# Side-chain edits to a minibinder against a yippee-like protein

The binder covered a surface made largely of loops on Protein yippee-like from leotiomyceta, where arginines and glutamates lay among threonines and aromatic rings. The target sequence may represent only one domain of the protein. All structures and binding effects described here were computed, and none was measured.

Target sequence: MDLACTNCKTLLGNERNIESRRFRGHLGKAILITDVVGVKEGELLERNLTTGRHIVRDISCRGCNEVVGWTYVMADEPSEKYKLGKFILEDELLQKVEPSREKNDPTPSLSKL

Starting minibinder, 91 residues: QSLKIKLTSEEFAAIARVYYAYAGKNEPVPESFEKKVIRFFEKHGLGPDQSVPKEVEEVEFSKEELEEIKELLKNVDDEEAKKLIEELLSQ

Co-folded model of the target and the binder:
Amino acid sequence: MDLACTNCKTLLGNERNIESRRFRGHLGKAILITDVVGVKEGELLERNLTTGRHIVRDISCRGCNEVVGWTYVMADEPSEKYKLGKFILEDELLQKVEPSREKNDPTPSLSKL
Amino acid sequence: QSLKIKLTSEEFAAIARVYYAYAGKNEPVPESFEKKVIRFFEKHGLGPDQSVPKEVEEVEFSKEELEEIKELLKNVDDEEAKKLIEELLSQ
Repeated sequence: MDLACTNCKTLLGNERNIESRRFRGHLGKAILITDVVGVKEGELLERNLTTGRHIVRDISCRGCNEVVGWTYVMADEPSEKYKLGKFILEDELLQKVEPSREKNDPTPSLSKL
Repeated sequence: QSLKIKLTSEEFAAIARVYYAYAGKNEPVPESFEKKVIRFFEKHGLGPDQSVPKEVEEVEFSKEELEEIKELLKNVDDEEAKKLIEELLSQ
């Protein structure tokens, strides 16, 4: 299933790239995901997380500019370094959607009529 | 021996790192350990950018639970957490 922004439906990622659903963000449950699309990265921000000091960038939906999560840039604790280069997405800001079909078939699509 | 230990915020942070080393890789942990970590975050309304309280009085660990956490630490690169668990077990 594709993961899209709940506000504007911009594609943000896919369930196949989820490493864990056992994270928490600001809004409750969050996912740790290896790859995202359709986002902008913000400034480097120092965070004193419960799990130690990190440097992150907020990630915002390109369609509506809402902050949807963050990416981990640096972690002080060795046990946290597995998160570097990965993303958090807030579960409440996502909706699951069927992947779109891009191929033409013998019957013209509505977009071609 | 059932030993109940009040944690400092630094001690709880180390224990939370053990939890997230497994949770982040979607690997199992003992249910009682998971519940204590999750309950703490829910009760305090904590997110990733919030400090823990100076003392974590509502989170107590038995000797048996600390032994389980010690087993988990065999697969975690966290010398600070390993030292902490050994210290707590030596009380």

A script chose the edits, applying each set to the best design so far, called the baseline.

## Gly24→Ala and Phe41→Glu

With Gly24→Ala and Phe41→Glu, the design ranked far lower than the starting baseline. Binder Gly24, in the first helix, had grazed target Phe23 and Tyr82, while Phe41, in the second, had packed against target Arg24 and Thr50. No reliable pose emerged, so the effects of the added methyl group and the new charge remained unresolved.

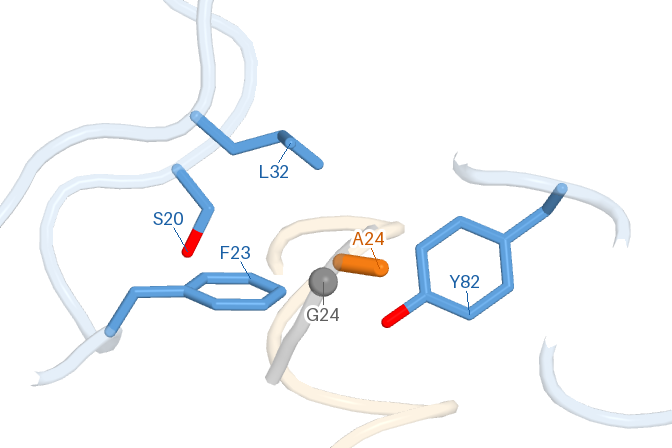
Gly24→Ala laid onto the baseline pose near target Phe23 and Tyr82, with the old residue gray, the new one orange and target residues blue. Only one of the repeated predictions is pictured each time, with dashes for its possible hydrogen bonds; a bond that most other predictions lack is treated as absent in the text.

## Glu31→Lys, Pro48→Phe and Val52→Phe

The combination of Glu31→Lys, Pro48→Phe and Val52→Phe was predicted to bind worse, and its placement was uncertain. Binder Glu31 had no lasting contact, but loop residue Pro48 had rested on target Gly25, Leu49 and Trp70, and Val52 on target Thr50. Two phenyl rings may have been too bulky there, and losing proline may have loosened the loop.

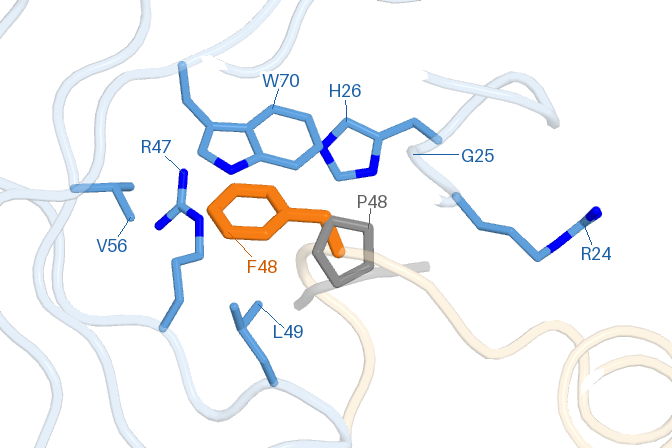
Pro48→Phe near target Gly25, Leu49 and Trp70.

## Glu42→Ile, Asp49→Asn and Asp78→Lys

Together, Glu42→Ile, Asp49→Asn and Asp78→Lys were expected to reduce affinity sharply. Binder Glu42 had formed a salt bridge with target Arg24, Asp49 had packed on target His26, and Asp78 had hydrogen-bonded to target Ser79. Lysine might have relieved repulsion between binder Asp78 and target Glu77, but isoleucine could not keep the salt bridge. No dependable pose showed which mattered.

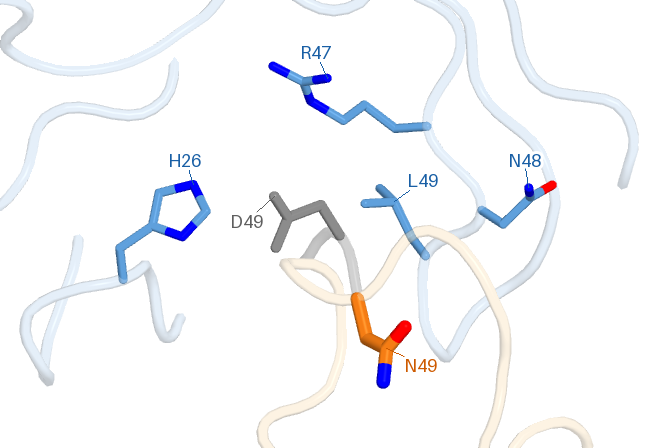
Asp49→Asn overlaid on the baseline pose beside target His26 and Arg47.

## Ala16→Tyr and Glu34→Leu

Under Ala16→Tyr and Glu34→Leu, the modelled interface deteriorated severely and lost its defined orientation. Binder Ala16 had lightly touched target Thr50 and Thr51, possibly leaving too little room for tyrosine. Leucine also removed the charge through which binder Glu34 had paired with target Arg22.

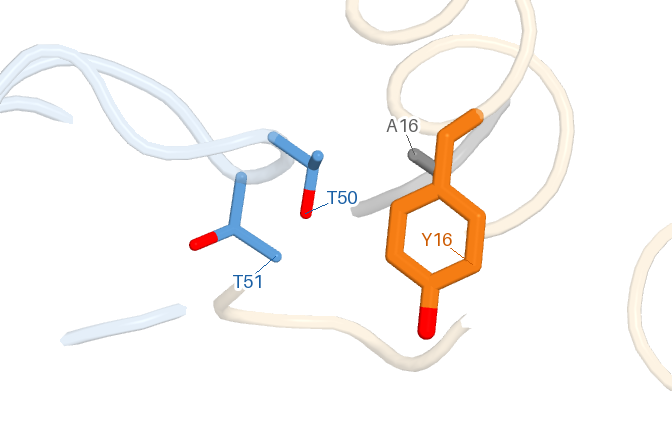
Ala16→Tyr beside target Thr50 and Thr51.

## Ala23→Lys and Asp78→Asn

The design carrying Ala23→Lys and Asp78→Asn ranked much lower and could not be placed reliably. Binder Ala23 had packed on target Arg22 and made a backbone hydrogen bond to target Ser20. Lysine would bring a like charge toward that arginine, a plausible penalty, although neutralizing binder Asp78 might also have altered its bond to target Ser79.

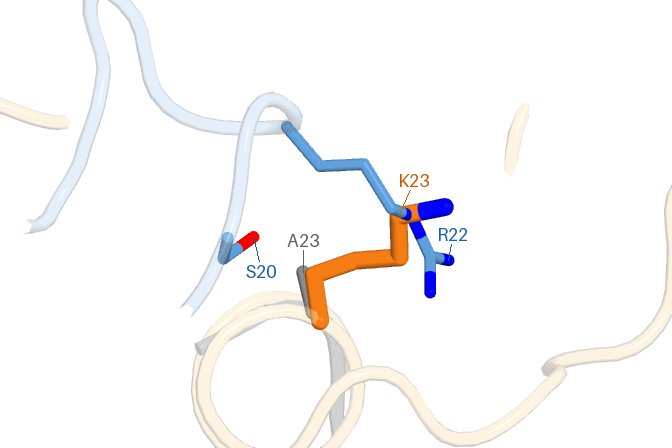
Ala23→Lys superimposed on the baseline pose near target Ser20 and Arg22.

## Phe12→Lys, Phe41→Met and Glu42→Ala

Introducing Phe12→Lys, Phe41→Met and Glu42→Ala gave a design predicted to bind far worse, with no settled pose. Both binder phenylalanines had packed on target Thr50, and Glu42 had paired with target Arg24. Losing the acid while adding a positive charge probably suited this arginine-bearing surface poorly, though no edit was isolated.

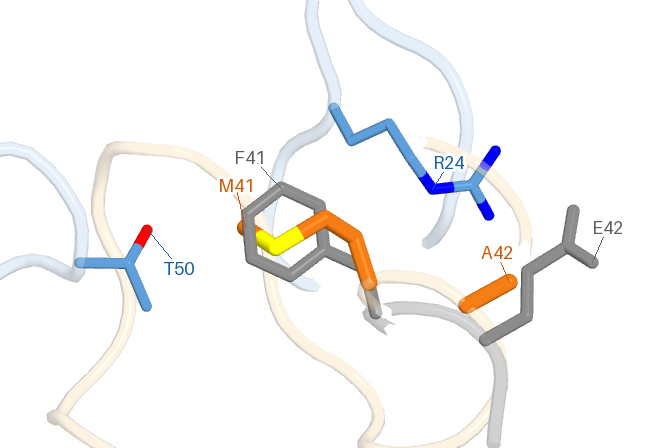
Phe41→Met and Glu42→Ala near target Arg24 and Thr50.

## Tyr22→Glu and Phe41→Arg

Tyr22→Glu with Phe41→Arg was expected to reduce affinity greatly. Binder Tyr22 had only brushed target Arg22, and no trustworthy pose showed whether glutamate could reach it. Arginine at binder position 41 would face target Arg24, where phenylalanine had packed, so repulsion was a possible cause.

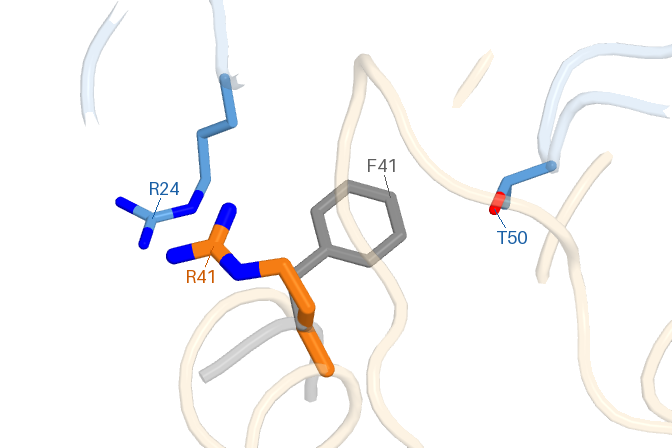
Phe41→Arg laid onto the baseline pose beside target Arg24 and Thr50.

## Arg17→Tyr and Asp49→Glu

After Arg17→Tyr and Asp49→Glu, the modelled interface deteriorated steeply, leaving the binder's position unclear. Binder Arg17 had packed on target Thr51 and formed a salt bridge with target Glu77, which neutral tyrosine could not reproduce. That seemed the likelier cost, but lengthening binder Asp49 beside target His26 may have contributed.

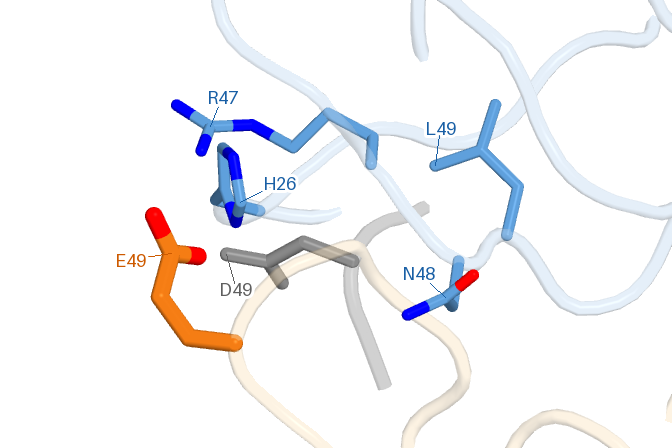
Asp49→Glu overlaid on the baseline pose near target His26 and Arg47.

## Ala13→Val, Arg17→Lys and Gly24→Asn

A design combining Ala13→Val, Arg17→Lys and Gly24→Asn ranked far lower and lacked a credible pose. Lysine kept the charge of binder Arg17 but not its flat guanidinium group, which can donate hydrogen bonds in several directions. The other edits enlarged small binder residues, Ala13 near target Thr50 and Gly24 near target Phe23 and Tyr82, and may have crowded those sites.

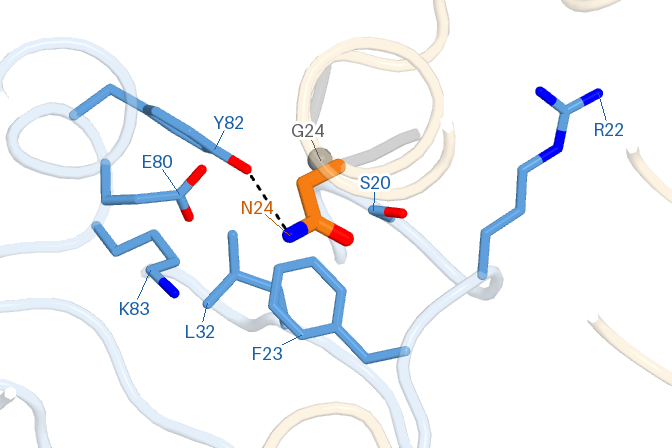
Gly24→Asn among target Ser20, Phe23, Leu32 and Tyr82.

## Ala23→Val and Lys70→Leu

Pairing Ala23→Val with Lys70→Leu yielded a design predicted to bind much worse. Binder Ala23 had lain against target Arg22, whereas Lys70, in the third helix, had no stable target contact. With the new pose undetermined, the contacts did not explain the decline.

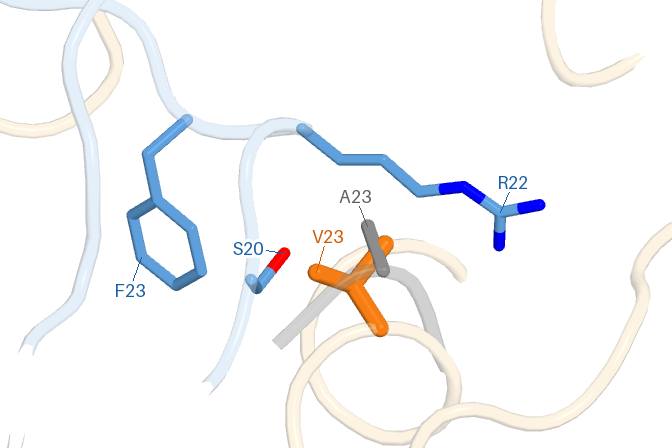
Ala23→Val beside target Ser20, Arg22 and Phe23.

## Tyr20→Lys, Asn26→His and Val29→Pro

The edits Tyr20→Lys, Asn26→His and Val29→Pro were expected to reduce affinity substantially, and no clear pose remained. Binder Tyr20 had packed on target Phe23 and Thr51, with a backbone hydrogen bond to target Tyr82. Flexible, charged lysine was probably a poor substitute for its ring. Binder Asn26 and Val29 had only skimmed the target, though replacing them could have reshaped their loop.

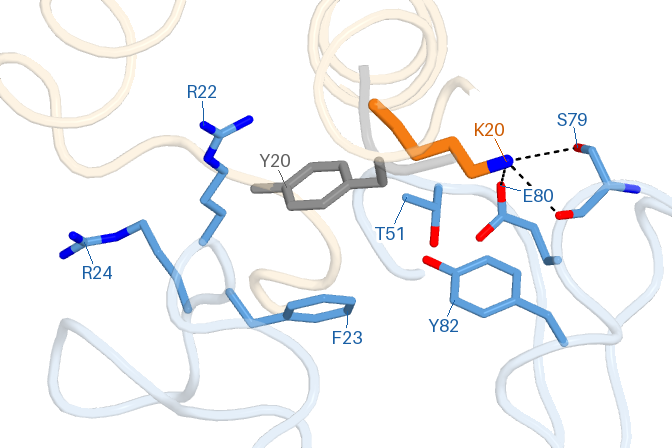
Tyr20→Lys near target Phe23, Thr51 and Tyr82.

## Phe41→Glu and Glu80→Lys

With Phe41→Glu and Glu80→Lys, the modelled interface improved greatly, and this design became the baseline. Binder Glu80, in the fourth helix, had sat near the like charge of target Glu77, and Lys80 turned that encounter into a salt bridge. Binder Glu41 still packed on target Thr50 but gave up the packing on target Arg24. Binder Arg17 also gained a hydrogen bond to the backbone of target Thr51.

Charge reversal at position 80 offered the clearest explanation, although it was not tested alone. Since Glu41 had also appeared in the first design, its effect evidently depended on the accompanying edit, or that edit dominated the outcome.

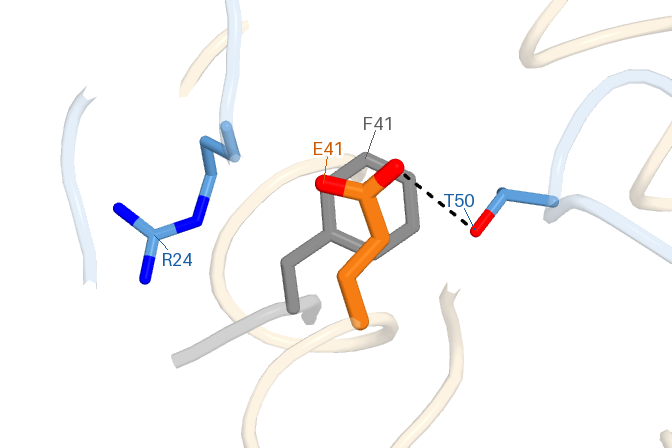
Phe41→Glu beside target Arg24 and Thr50.

## Ala23→Val and Gly24→Ala

On the new baseline, Ala23→Val and Gly24→Ala produced a design that ranked far lower. These adjacent binder residues had faced target Ser20, Arg22 and Phe23, and both edits added nonpolar bulk. The binder may not have accommodated it in this sequence context, but there was no reliable pose to confirm that.

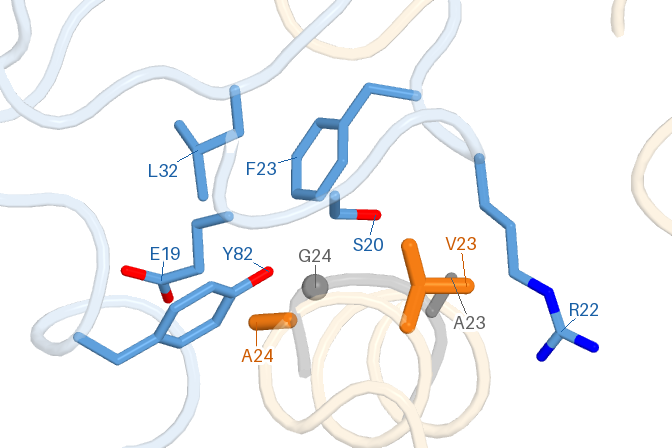
Ala23→Val and Gly24→Ala near target Arg22, Phe23 and Tyr82.

## Ile5→Val and Phe40→Tyr

The design with Ile5→Val and Phe40→Tyr was predicted to bind better, and both edits were carried forward. Binder position 5, in a strand, made no persistent target contact before or after. Tyr40, in the second helix, packed on target Thr50, which Phe40 had not steadily reached. The added hydroxyl may have suited the partly polar threonine, though an indirect effect of Val5 could not be excluded.

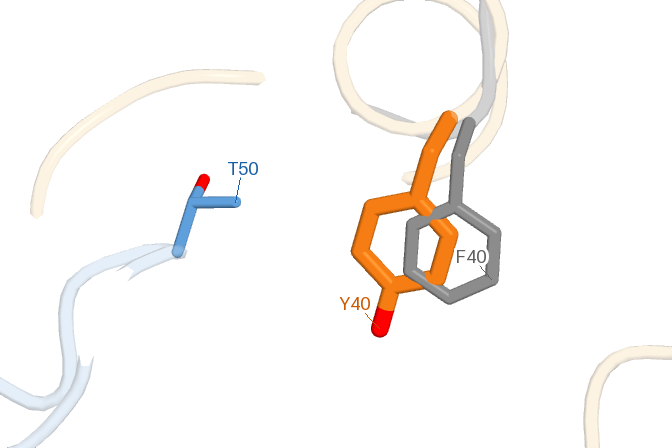
Phe40→Tyr beside target Thr50.

## Arg17→Trp and Gln50→Thr

Arg17→Trp and Gln50→Thr made the modelled interface deteriorate drastically, with no secure placement. Binder Gln50 had scarcely met target Asn48, whereas Arg17 had paired with target Glu77, bonded to the target Thr51 backbone and packed on target Glu80. Bulky, uncharged tryptophan probably could not fill all those roles. Every replacement of Arg17 had now accompanied a large decline, though always alongside other edits.

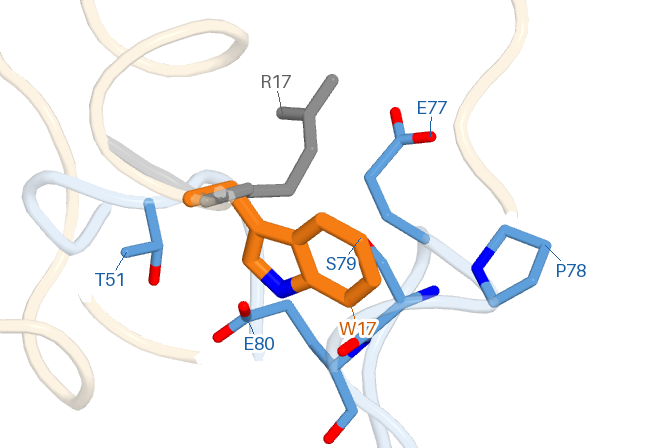
Arg17→Trp superimposed on the baseline pose near target Thr51, Glu77 and Glu80.

## Ala23→Val, Gly24→Ala and Glu42→Asp

Combining Ala23→Val, Gly24→Ala and Glu42→Asp was expected to enhance affinity, and all three entered the baseline. Binder Val23 kept its contacts with target Ser20 and Arg22 and added packing on target Phe23. Ala24 packed on target Phe23 and Tyr82, which glycine had only grazed. Binder Glu42 had by then retained little contact with target Arg24, and the shorter Asp42 restored the salt bridge.

Elsewhere, binder Asn26 gained a hydrogen bond to the target Glu19 backbone, Pro48 packed on target His26, and Asp78 no longer lay close to target Glu77. The same Val23 and Ala24 pair had ranked far lower without Val5, Tyr40 and Asp42, suggesting that its fit depended on one or more of those residues.

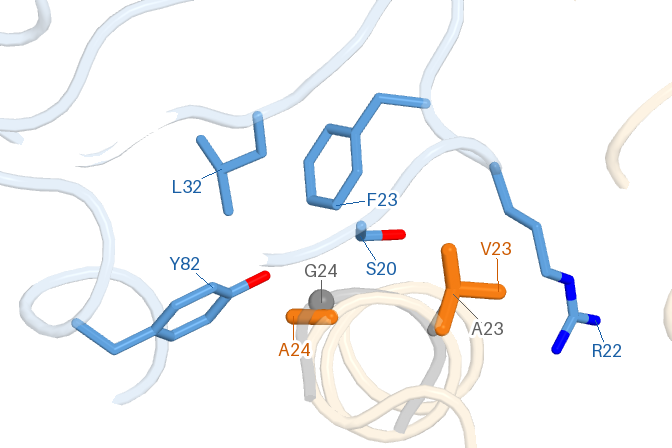
Gly24→Ala and Ala23→Val near target Arg22, Phe23 and Tyr82.

## Tyr20→Trp, Glu27→Tyr and Tyr40→Ser

The design bearing Tyr20→Trp, Glu27→Tyr and Tyr40→Ser ranked much lower, and its pose was unresolved. Tryptophan may have been too large where binder Tyr20 met target Phe23 and Thr51, and serine too small to preserve Tyr40's packing on target Thr50. Binder Glu27 had made a backbone hydrogen bond to target Arg22, and tyrosine removed its negative charge near that arginine.

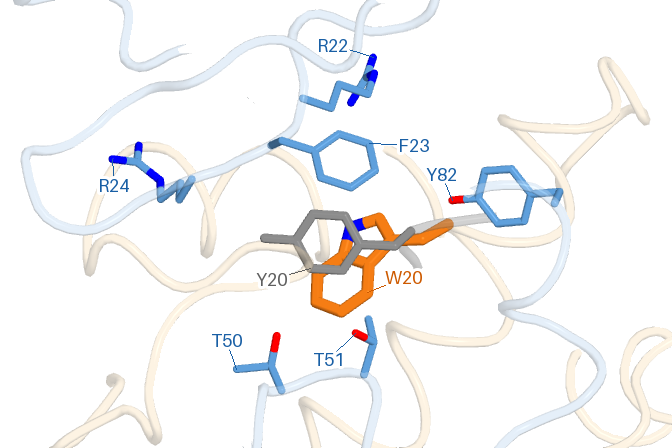
Tyr20→Trp near target Phe23, Thr51 and Tyr82.

## What the predictions favored at this surface

The best design carried Ile5→Val, Ala23→Val, Gly24→Ala, Phe40→Tyr, Phe41→Glu, Glu42→Asp and Glu80→Lys. It ranked far higher than the starting design, with a confidently modelled interface.

Final sequence: QSLKVKLTSEEFAAIARVYYAYVAKNEPVPESFEKKVIRYEDKHGLGPDQSVPKEVEEVEFSKEELEEIKELLKNVDDEKAKKLIEELLSQ

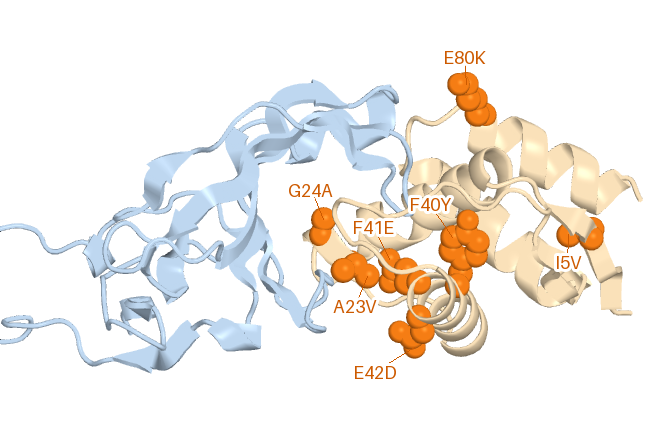
The final complex, with the target pale blue, the binder pale orange and side chains that differ from the start shown as orange spheres.

The predictions favored complementary charges at separate patches. Binder Arg17 and Lys80 paired with target Glu77, while binder Glu34 paired with target Arg22. Binder Glu41 and Asp42 both formed salt bridges with target Arg24 in the final model, where Glu41 also hydrogen-bonded to target Thr50.

For packing, they favored tyrosine at binder position 20 against target Phe23 and Thr51, and at position 40 against target Thr50. Small nonpolar residues suited the close approaches: binder Ala13 and Ala16 at the threonines and, in the final context, Val23 and Ala24 at target Phe23.

The predictions argued against replacing binder Arg17 or Tyr20, removing the acids facing the target's arginines, placing positive charges near those arginines, or putting large rings at binder positions 16, 48 and 52. Because edits always came in groups, these preferences remained inferences, best applied to combinations of residues.